Editing a minibinder against peptide deformylase

A tryptophan sits in a loop near the C-terminus of this peptide deformylase from Lactobacillaceae, offering a binder a broad aromatic surface to lean on. A 69-residue minibinder was modelled against the site that includes it, then altered by a script, each time starting from the best design so far. Every structure and outcome here was computed, and none was measured.

Target sequence: MEDITRDGNPVLRAKAKPVTFPLDLEIKKLGHRMLEFLEVSQDKEKNETYHLRPGVGLAGPQVNKSLQMTALLIPSLNPEEDSKPYFRGIVYNPKITRESMKRAALETGEGCLSKDEDTPGIVLRADKITVDYDDENGEHHSIRLKDYPAIVFQHEIDHLKGIMYYDHINELDPWAVSEDVVLIK

Starting binder: QSIFIRFYRAYRKLMESPKIDEKAFEEFLRLYKEAMDELDNGKVKGLGGYPKEFMKRFLKEVLEKRKSQ

Computed backbone of the complex, before any changes:
């Protein structure tokens, strides 16, 4: 299992470098280990030994690699109708090219595998985004995301910019939220 | 409105007042139970925060203030 970089390590605050293609084998293998970490964290049986928090994203800086890469494993949004993950893969050089003025947040706040104790509070994000990224073969993709998946991608892309979720929390009133914010259950 | 936000606001109201109002305290306990039930039922998505430890700490703080007045 990969060692998770803890908050306070300077690598989490650095701007990560873009990757170039074709990928070095070592970087490709690292991406697959990052995705496997998320799969174990979400698999009840495999996680009995490791007791990991269920994770949906893991960025390169969180495994002590200052590169623009992140694994994502977003579960089905409608598990009763479709058990396949909403998104599963390793994303390279992601860039948000559009974002809505409309804001959204998880009603529970956010957490991070790199924090021993999460900071409580609302993290405001764009409700809808367009993300351009490369896959492991260097092929270009553009996807539109909203609500929960959009929040997950923004969280992981922030890591690549040296931004932690708690940077967005209102310290004076951490749970302050206006009526026009979309709250995600 | 979110049960977690209502729980936090109830906590703030009790801690910011000079005395613990008993009706407000009962409502706070109800919200605590509802929020804990949502966490136990696995309705909270991955990436989410608001760990049970912070909620238990908030409860402890309210109980200590109520006991000392």
């Amino acid at each position: 299992m990969e060692d998770i970089t803890r908050d306070g390590n300077p690598v989490l605050r650095a701007k990560a470098k873009p990757v170039t293609f074709p990928l070095d084998l070592e970087i490709k293998k690292l991406g697959h280990r990052m995705l496997e970490f998320l799969e174990v964290s979400q698999d009840k049986e495999k996680n009995e030994t490791y007791h990991l928090r269920p994770g949906v994203g893991l960025a390169g800086p969180q495994v002590n690699k200052s590169l623009q890469m992140t694994a994502l494993l977003i579960p089905s949004l409608n598990p009763e109708e479709d058990s396949k993950p909403y998104f599963r893969g390793i994303v390279y050089n992601p860039k948000i090219t559009r974002e809505s003025m409309k804001r959204a947040a998880l009603e529970t706040g956010e957490g991070c595998l790199s924090k021993d104790e999460d900071t409580p509070g609302i993290v405001l994000r764009a409700d809808k985004i367009t993300v351009d990224y490369d896959d492991e073969n260097g092929e270009h993709h553009s996807i539109r995301l909203k609500d929960y998946p959009a929040i997950v991608f923004q969280h992981e892309i922030d890591h690549l910019k040296g931004i932690m979720y708690y940077d967005h929390i209102n310290e004076l009133d951490p749970w302050a939220v206006s009526e026009d914010v979309v709250l995600i259950k | 409105q979110s049960i977690f936000i209502r729980f936090y606001r109830a906590y703030r109201k009790l801690m910011e007042s000079p005395k613990i109002d008993e009706k407000a305290f009962e409502e706070f306990l109800r919200l605590y139970k509802e929020a804990m039930d949502e966490l136990d039922n696995g309705k909270v998505k991955g990436l989410g925060g608001y760990p049970k430890e912070f909620m238990k700490r908030f409860l402890k703080e309210v109980l200590e203030k109520r006991k000392s007045q």

At the start, the binder's helix 1 lay against that tryptophan, W175. The loop between helices 2 and 3 placed binder L47 among target residues including L106, V152 and H155, and helix 3 ran past the target's E117 and P120.

The first design made two edits in helix 1, F4→L/I5→T. F4 had rested on the target's E107 and T108, and I5 on its L183. Predicted binding went down relative to the start, which remained the best design so far. The variant could not be placed reliably on the target. Both edits removed nonpolar surface, a plausible cause, but their effects could not be separated.

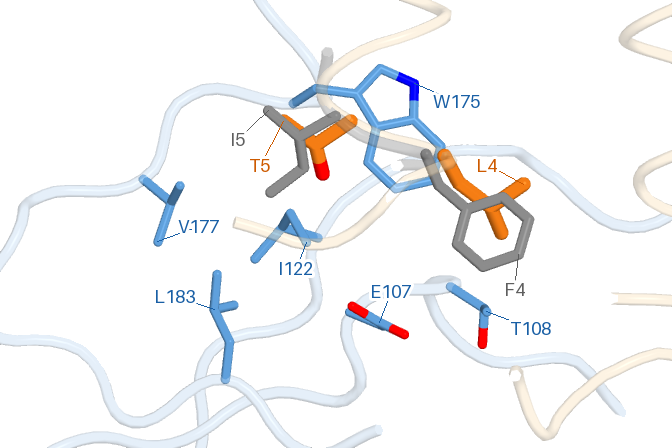
F4→L/I5→T laid onto the earlier pose, with old side chains in gray, new ones in orange, and target residues including E107, T108 and L183 in blue. Here and below, any dashes link polar atoms that lie close in one sampled model; the text follows the consensus of the predictions, so the two can differ.

Y8→W enlarged the helix 1 ring that lay against target W175. Placed in the best design so far, it left predicted binding about where it was and was not kept. The new tryptophan touched the target's P174 as well as W175, but the extra surface apparently added little.

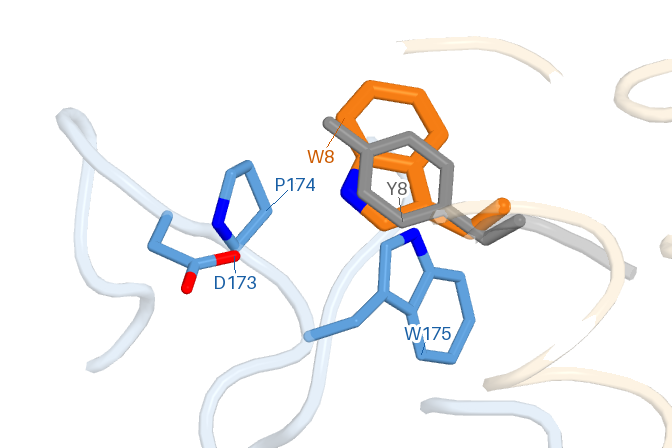
Y8→W beside target D173, P174 and W175.

Y8→M/F54→L replaced that same tyrosine along with a helix 3 phenylalanine that sat on target P120. The modelled interaction benefited, and this became the best design so far. M8 and L54 kept their predecessors' partners. Elsewhere, binder F4 traded target E107 for W175, I5 reached target I122, and V44 met target K185. Slimmer side chains may have let the binder settle differently, though neither edit can take the credit alone.

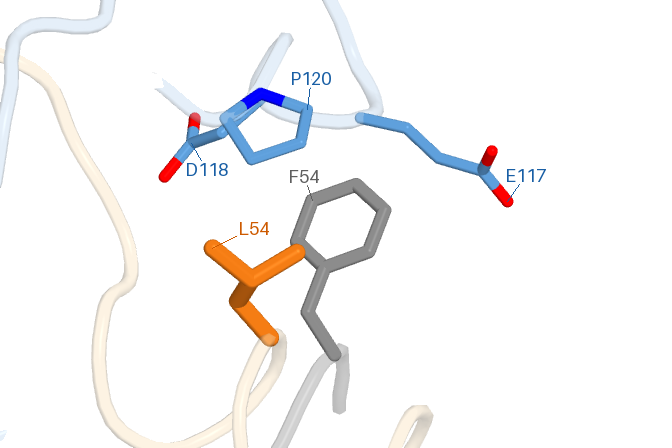
F54→L beside target E117, D118 and P120.

Next came I5→H/L54→D. I5 was by now nestled among the target's I122, W175 and L183, while L54 covered its P120. With these edits, the binder was expected to bind far less tightly, and they were dropped. No dependable pose emerged. Polar groups are costly to strip of water, and these largely nonpolar surfaces probably offered little in return.

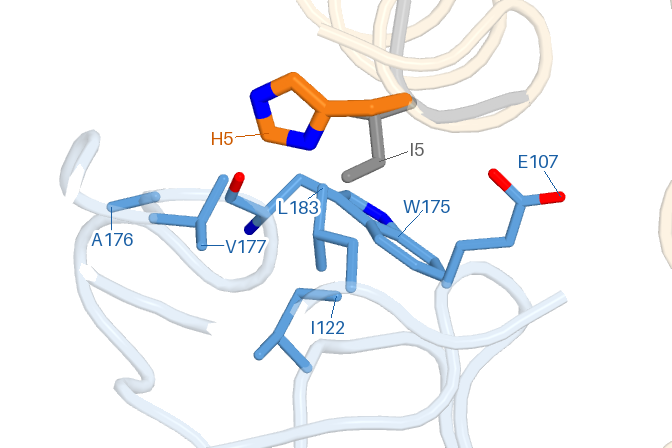
I5→H laid onto the earlier pose, near target I122, W175 and L183.

K45→R changed a binder loop lysine that lay against the target's Y148 and K185 and shared a backbone hydrogen bond with the latter. The edit was expected to leave binding about as it was, so lysine stayed. Arginine held on to Y148 but not K185, and a few other loop contacts shifted. One long, positive side chain seemed to serve as well as the other.

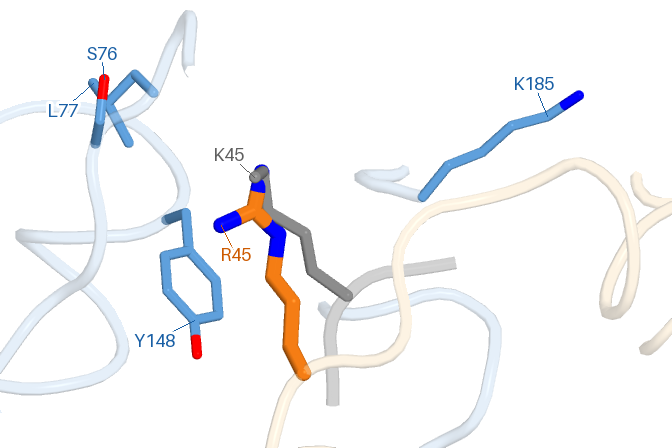
K45→R with target L77, Y148 and K185.

Q1→V/E38→K altered the binder's first residue, which only grazed target V177 and L183, and a helix 2 glutamate that sat near target E107 while forming a salt bridge with target K185. Predicted binding fell sharply against the best design so far, and the pair was discarded. There was no trustworthy pose to inspect. Reversing the charge might have eased repulsion from E107, but it would also have turned the attraction to K185 into repulsion. That is a reasonable suspect, although Q1→V was never tested separately.

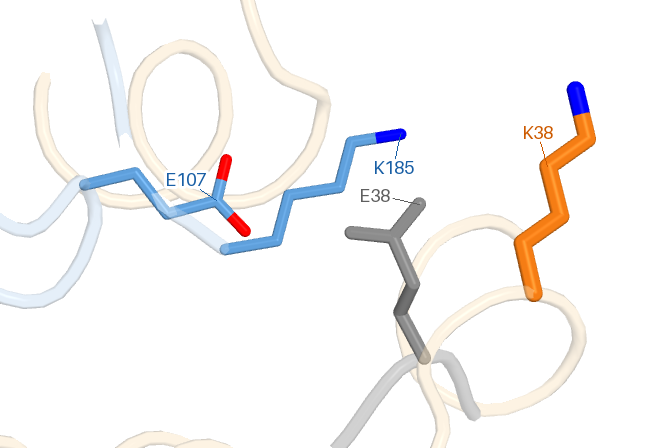
E38→K with target E107 and K185.

Y50→Q replaced a binder loop tyrosine that leaned on and hydrogen-bonded to target R53, while its backbone bonded to target D118. The edit shifted predicted binding favorably and was carried forward. Glutamine kept the packing on R53 and the bond to D118, but its side chain now bonded to the backbone of target D116. Binder L47 also picked up target I151, while G48 lost a backbone bond to target C112. A flexible amide may suit this polar stretch better than a bulky ring.

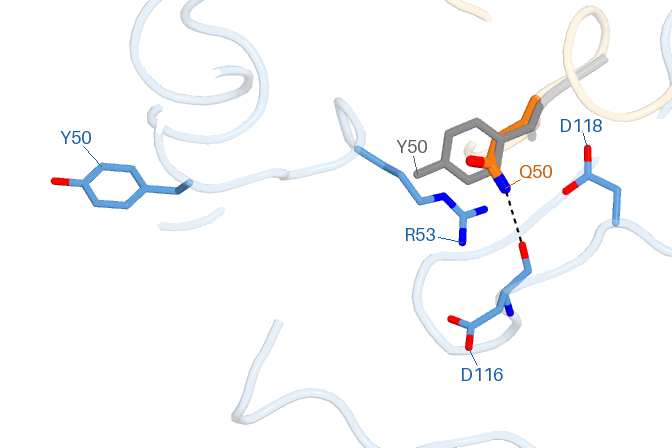
The binder's Y50→Q with target R53, D116 and D118.

K45→Y/L47→W put two aromatic residues into the binder loop. K45 had no persistent contact in the current model, whereas L47 sat in a pocket formed by target L106, E110, I151, V152 and H155, its backbone bonded to that of G111. The predicted interaction suffered, and neither edit was kept. Y45 only brushed target Y148. W47 still occupied the pocket, but the G111 bond vanished, as did the bond from binder G46's backbone to Y148. The larger ring may have fitted only by displacing the loop.

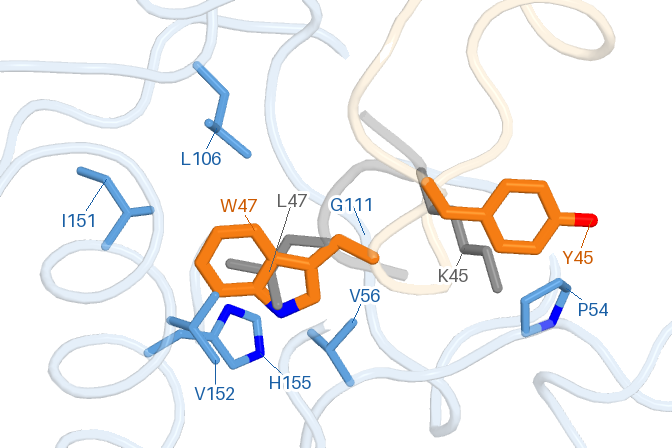
K45→Y/L47→W with target V56, L106, G111, V152 and H155.

G46→V/E53→K changed the loop glycine whose backbone bonded to target Y148, and a helix 3 glutamate with no steady partner, though it had started out near target E117. With this pair, the binder was expected to bind more tightly, making it the best design so far. V46 kept the backbone bond, K53 formed a salt bridge with E117, and binder V44 and K45 gained contacts with target T108. Better charge matching is an appealing explanation, but valine may also have helped by restricting the loop's motion.

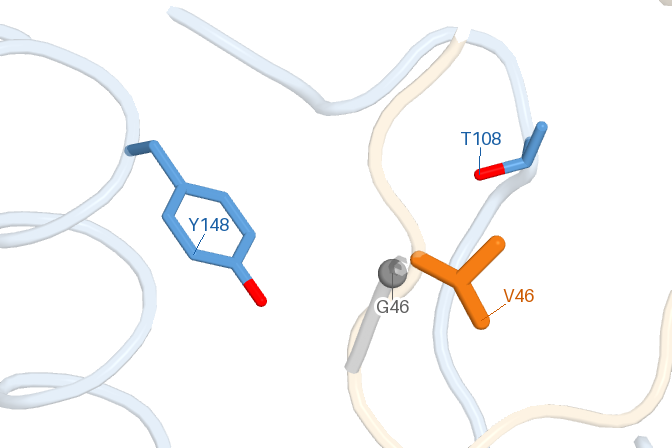
G46→V with target T108 and Y148.

K43→F/G48→Y edited a loop lysine that skimmed target K185 and a glycine whose backbone bonded to target R53. The pair was expected to weaken binding and was set aside. F43 remained peripheral. Y48 made new contacts with the target's G55, G57, G111, C112 and L113, but binder L47 lost its packing on V56, L106 and I151. The tyrosine seems to have won its place at its neighbor's expense, a reminder that new contacts need not add up to a better interface.

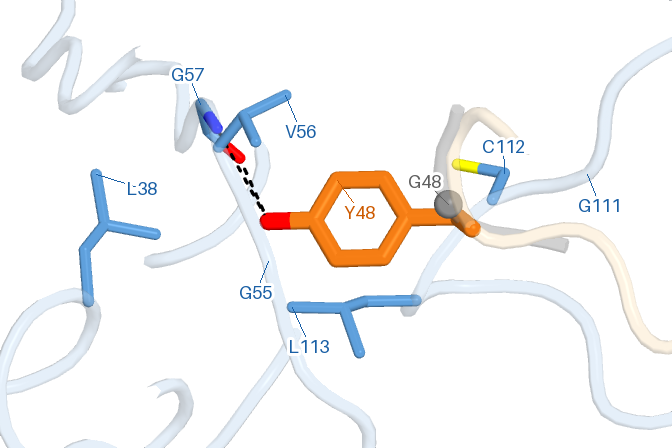
G48→Y with target G55, G57, G111, C112 and L113.

In R12→H/S68→A, the helix 1 arginine had formed a salt bridge with target D173 and a hydrogen bond to the backbone of L172, while the helix 3 serine had no lasting contact. Predicted binding was essentially flat, and the best design so far stood. H12 gave up both interactions and just reached target W175, A68 stayed unengaged, and binder I5 gained target E107. The arginine's bonds may be worth little because water competes for them.

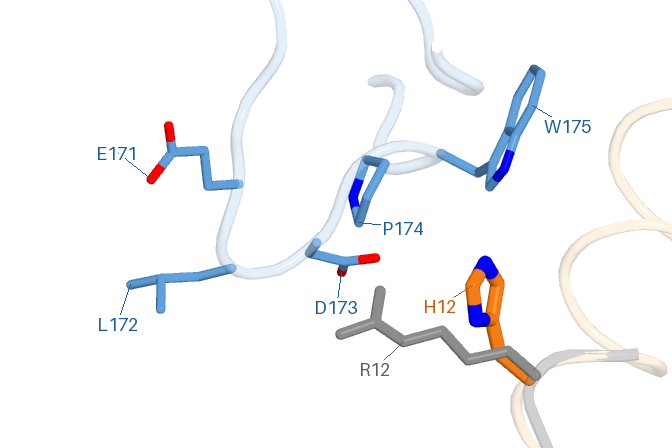
R12→H near target L172, D173 and W175.

I5→Y changed only the helix 1 isoleucine lodged among target I122, W175 and L183. It shifted predicted binding very unfavorably and was rejected. Tyrosine touched the target's W175 and V177 but left I122 and L183, and binder R9 lost its hydrogen bond to the W175 backbone. This spot appears to need a compact nonpolar side chain, which would also fit the earlier designs with threonine and histidine.

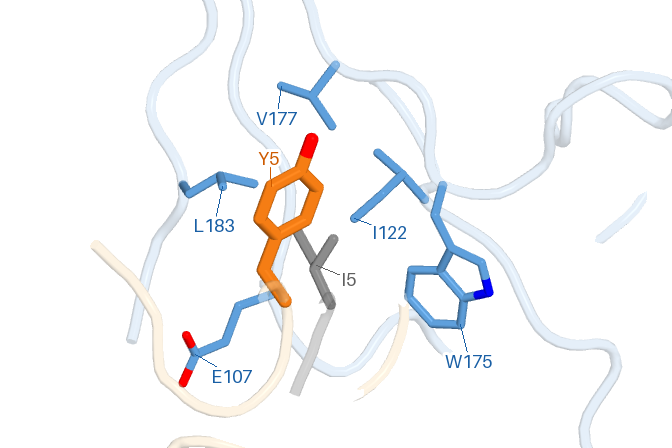
I5→Y with target I122, W175, V177 and L183.

V46→F/L47→F replaced the valine whose backbone bonded to target Y148 and the pocket leucine beside it. The modelled interaction suffered badly, so both old residues stayed. The backbone bonds to target Y148 and G111 survived, but F47 lacked leucine's contacts with L106 and I151. A flat ring may match this pocket less well than a branched chain, though F46 could share the blame.

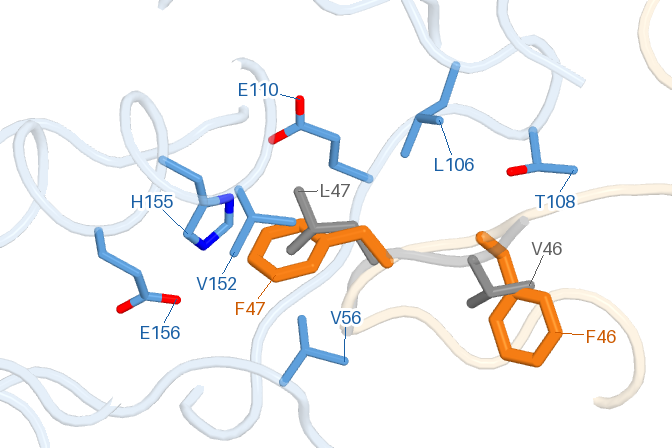
V46→F/L47→F with target V56, L106, E110, V152 and H155.

S2→H/R57→H changed an N-terminal serine hydrogen-bonded to target E107 and a helix 3 arginine paired with target E117. With these edits, the binder was expected to bind about as tightly, and they were not adopted. H2 kept the bond and reached target L183, and the backbones of binder I3 and F4 gained bonds to E107. H57 lost the salt bridge. The gains and the loss may have cancelled, or neither may have mattered much.

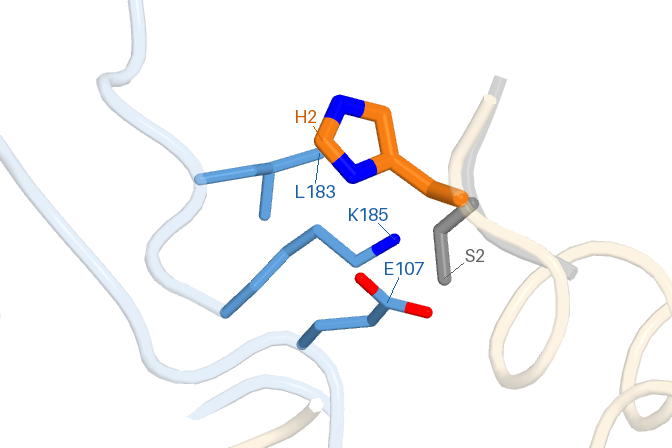
S2→H with target E107, L183 and K185.

R9→V/L47→K replaced the helix 1 arginine that lay on target W175 and bonded to its backbone, together with the pocket leucine. The pair was expected to weaken binding greatly and was dropped. K47 left the pocket for target Y148, V9 hardly reached W175, and the whole binder shifted, losing contacts with target I122, D173 and T108. The cost of burying a charge in a mostly nonpolar pocket is a likely cause, although this design alone could not separate the edits.

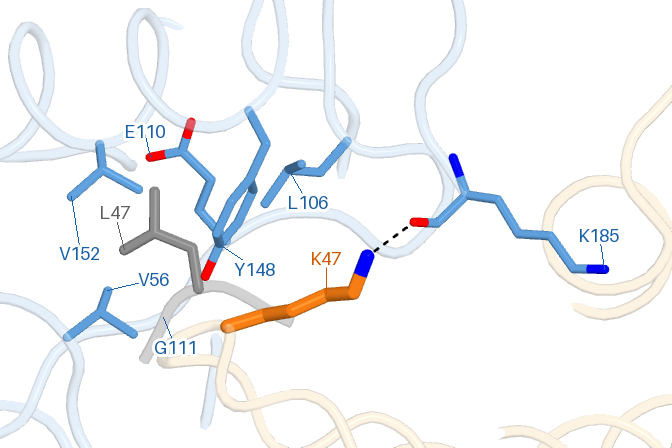
L47→K with target V56, L106, Y148 and V152.

K45→R then returned in a changed setting. The lysine now lay on target Y148 and K185 and bonded to the K185 backbone, while its own backbone bonded to target T108. The edit again left predicted binding about where it was and was not kept. Arginine preserved most of these contacts but moved its side-chain bond to the backbone of target L77, apparently an even trade.

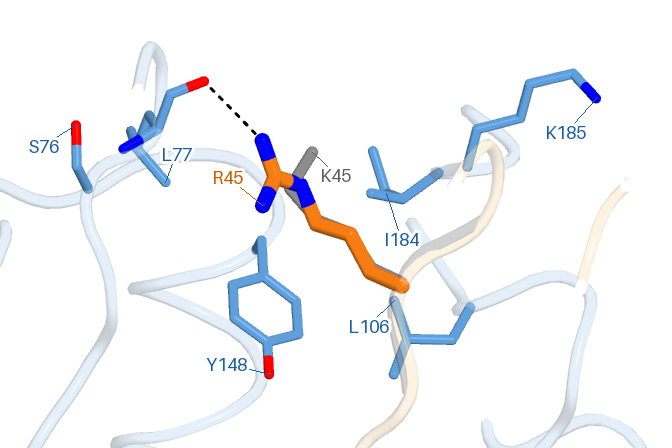
K45→R with target L77, L106, Y148 and K185.

R9→Q changed the arginine that packed against and bonded to target W175, this time alone. The modelled interaction was largely unaffected, and arginine stayed. Glutamine made only glancing contact with W175, so the arginine's interactions seem dispensable. That points to L47→K as the more probable source of the earlier loss with R9→V/L47→K.

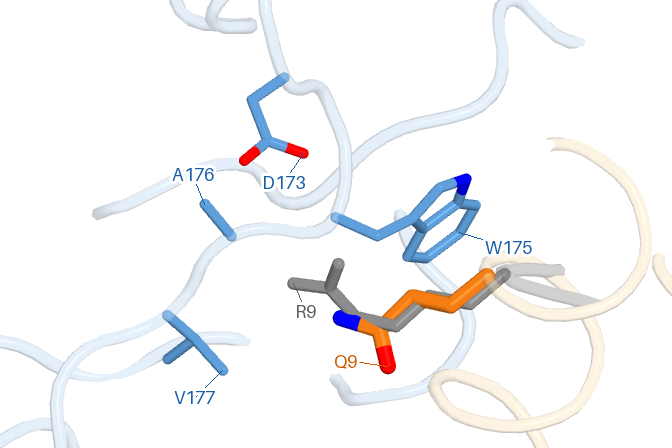
R9→Q near target D173, W175 and V177.

R12→K/K43→Q swapped the arginine that engaged target L172 and D173, and the loop lysine at the fringe of target K185. The pair was expected to leave binding much as it was and was not carried forward. K12 kept the salt bridge without the bond to L172, and Q43 stayed marginal. As with histidine, position 12 appeared forgiving.

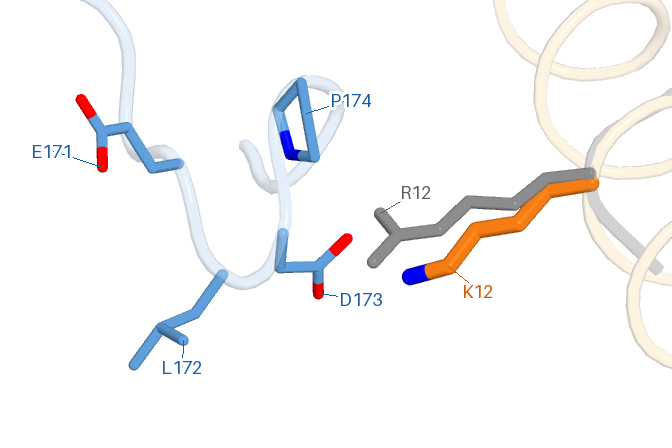
R12→K near target L172, D173 and P174.

The best design overall carried Y8→M/G46→V/Y50→Q/E53→K/F54→L. It was predicted to bind far better than the start, with a confidently modelled interface.

Final binder: QSIFIRFMRAYRKLMESPKIDEKAFEEFLRLYKEAMDELDNGKVKVLGGQPKKLMKRFLKEVLEKRKSQ

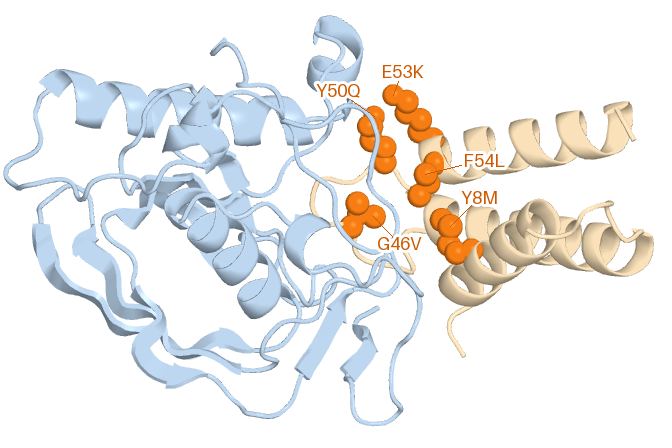
The final complex, with the target in pale blue, the binder in pale orange, and side chains that differ from the start as orange spheres.

The predictions favor a binder built around two branched, nonpolar anchors. One is isoleucine at position 5, among the target's I122, W175 and L183. The other is leucine at 47, in the pocket lined by target V56, L106, I151, V152 and H155, with its backbone bonded to G111. Every design that put an aromatic, polar or charged residue at either anchor fared worse, although only position 5 was edited alone.

Around those anchors, the predictions favor medium-sized nonpolar residues at binder positions 8 and 54, against target W175 and P120, and glutamine at 50 beside target R53 and D116. They also favor valine at 46 together with a lysine at 53 facing target E117. Binder positions 9 and 12 tolerated other polar residues, and 45 accepted either lysine or arginine. On the less certain evidence of paired edits, the things to avoid are shrinking F4, reversing the charge of E38 near target K185, placing an acid at 54, and crowding the loop with rings on either side of L47.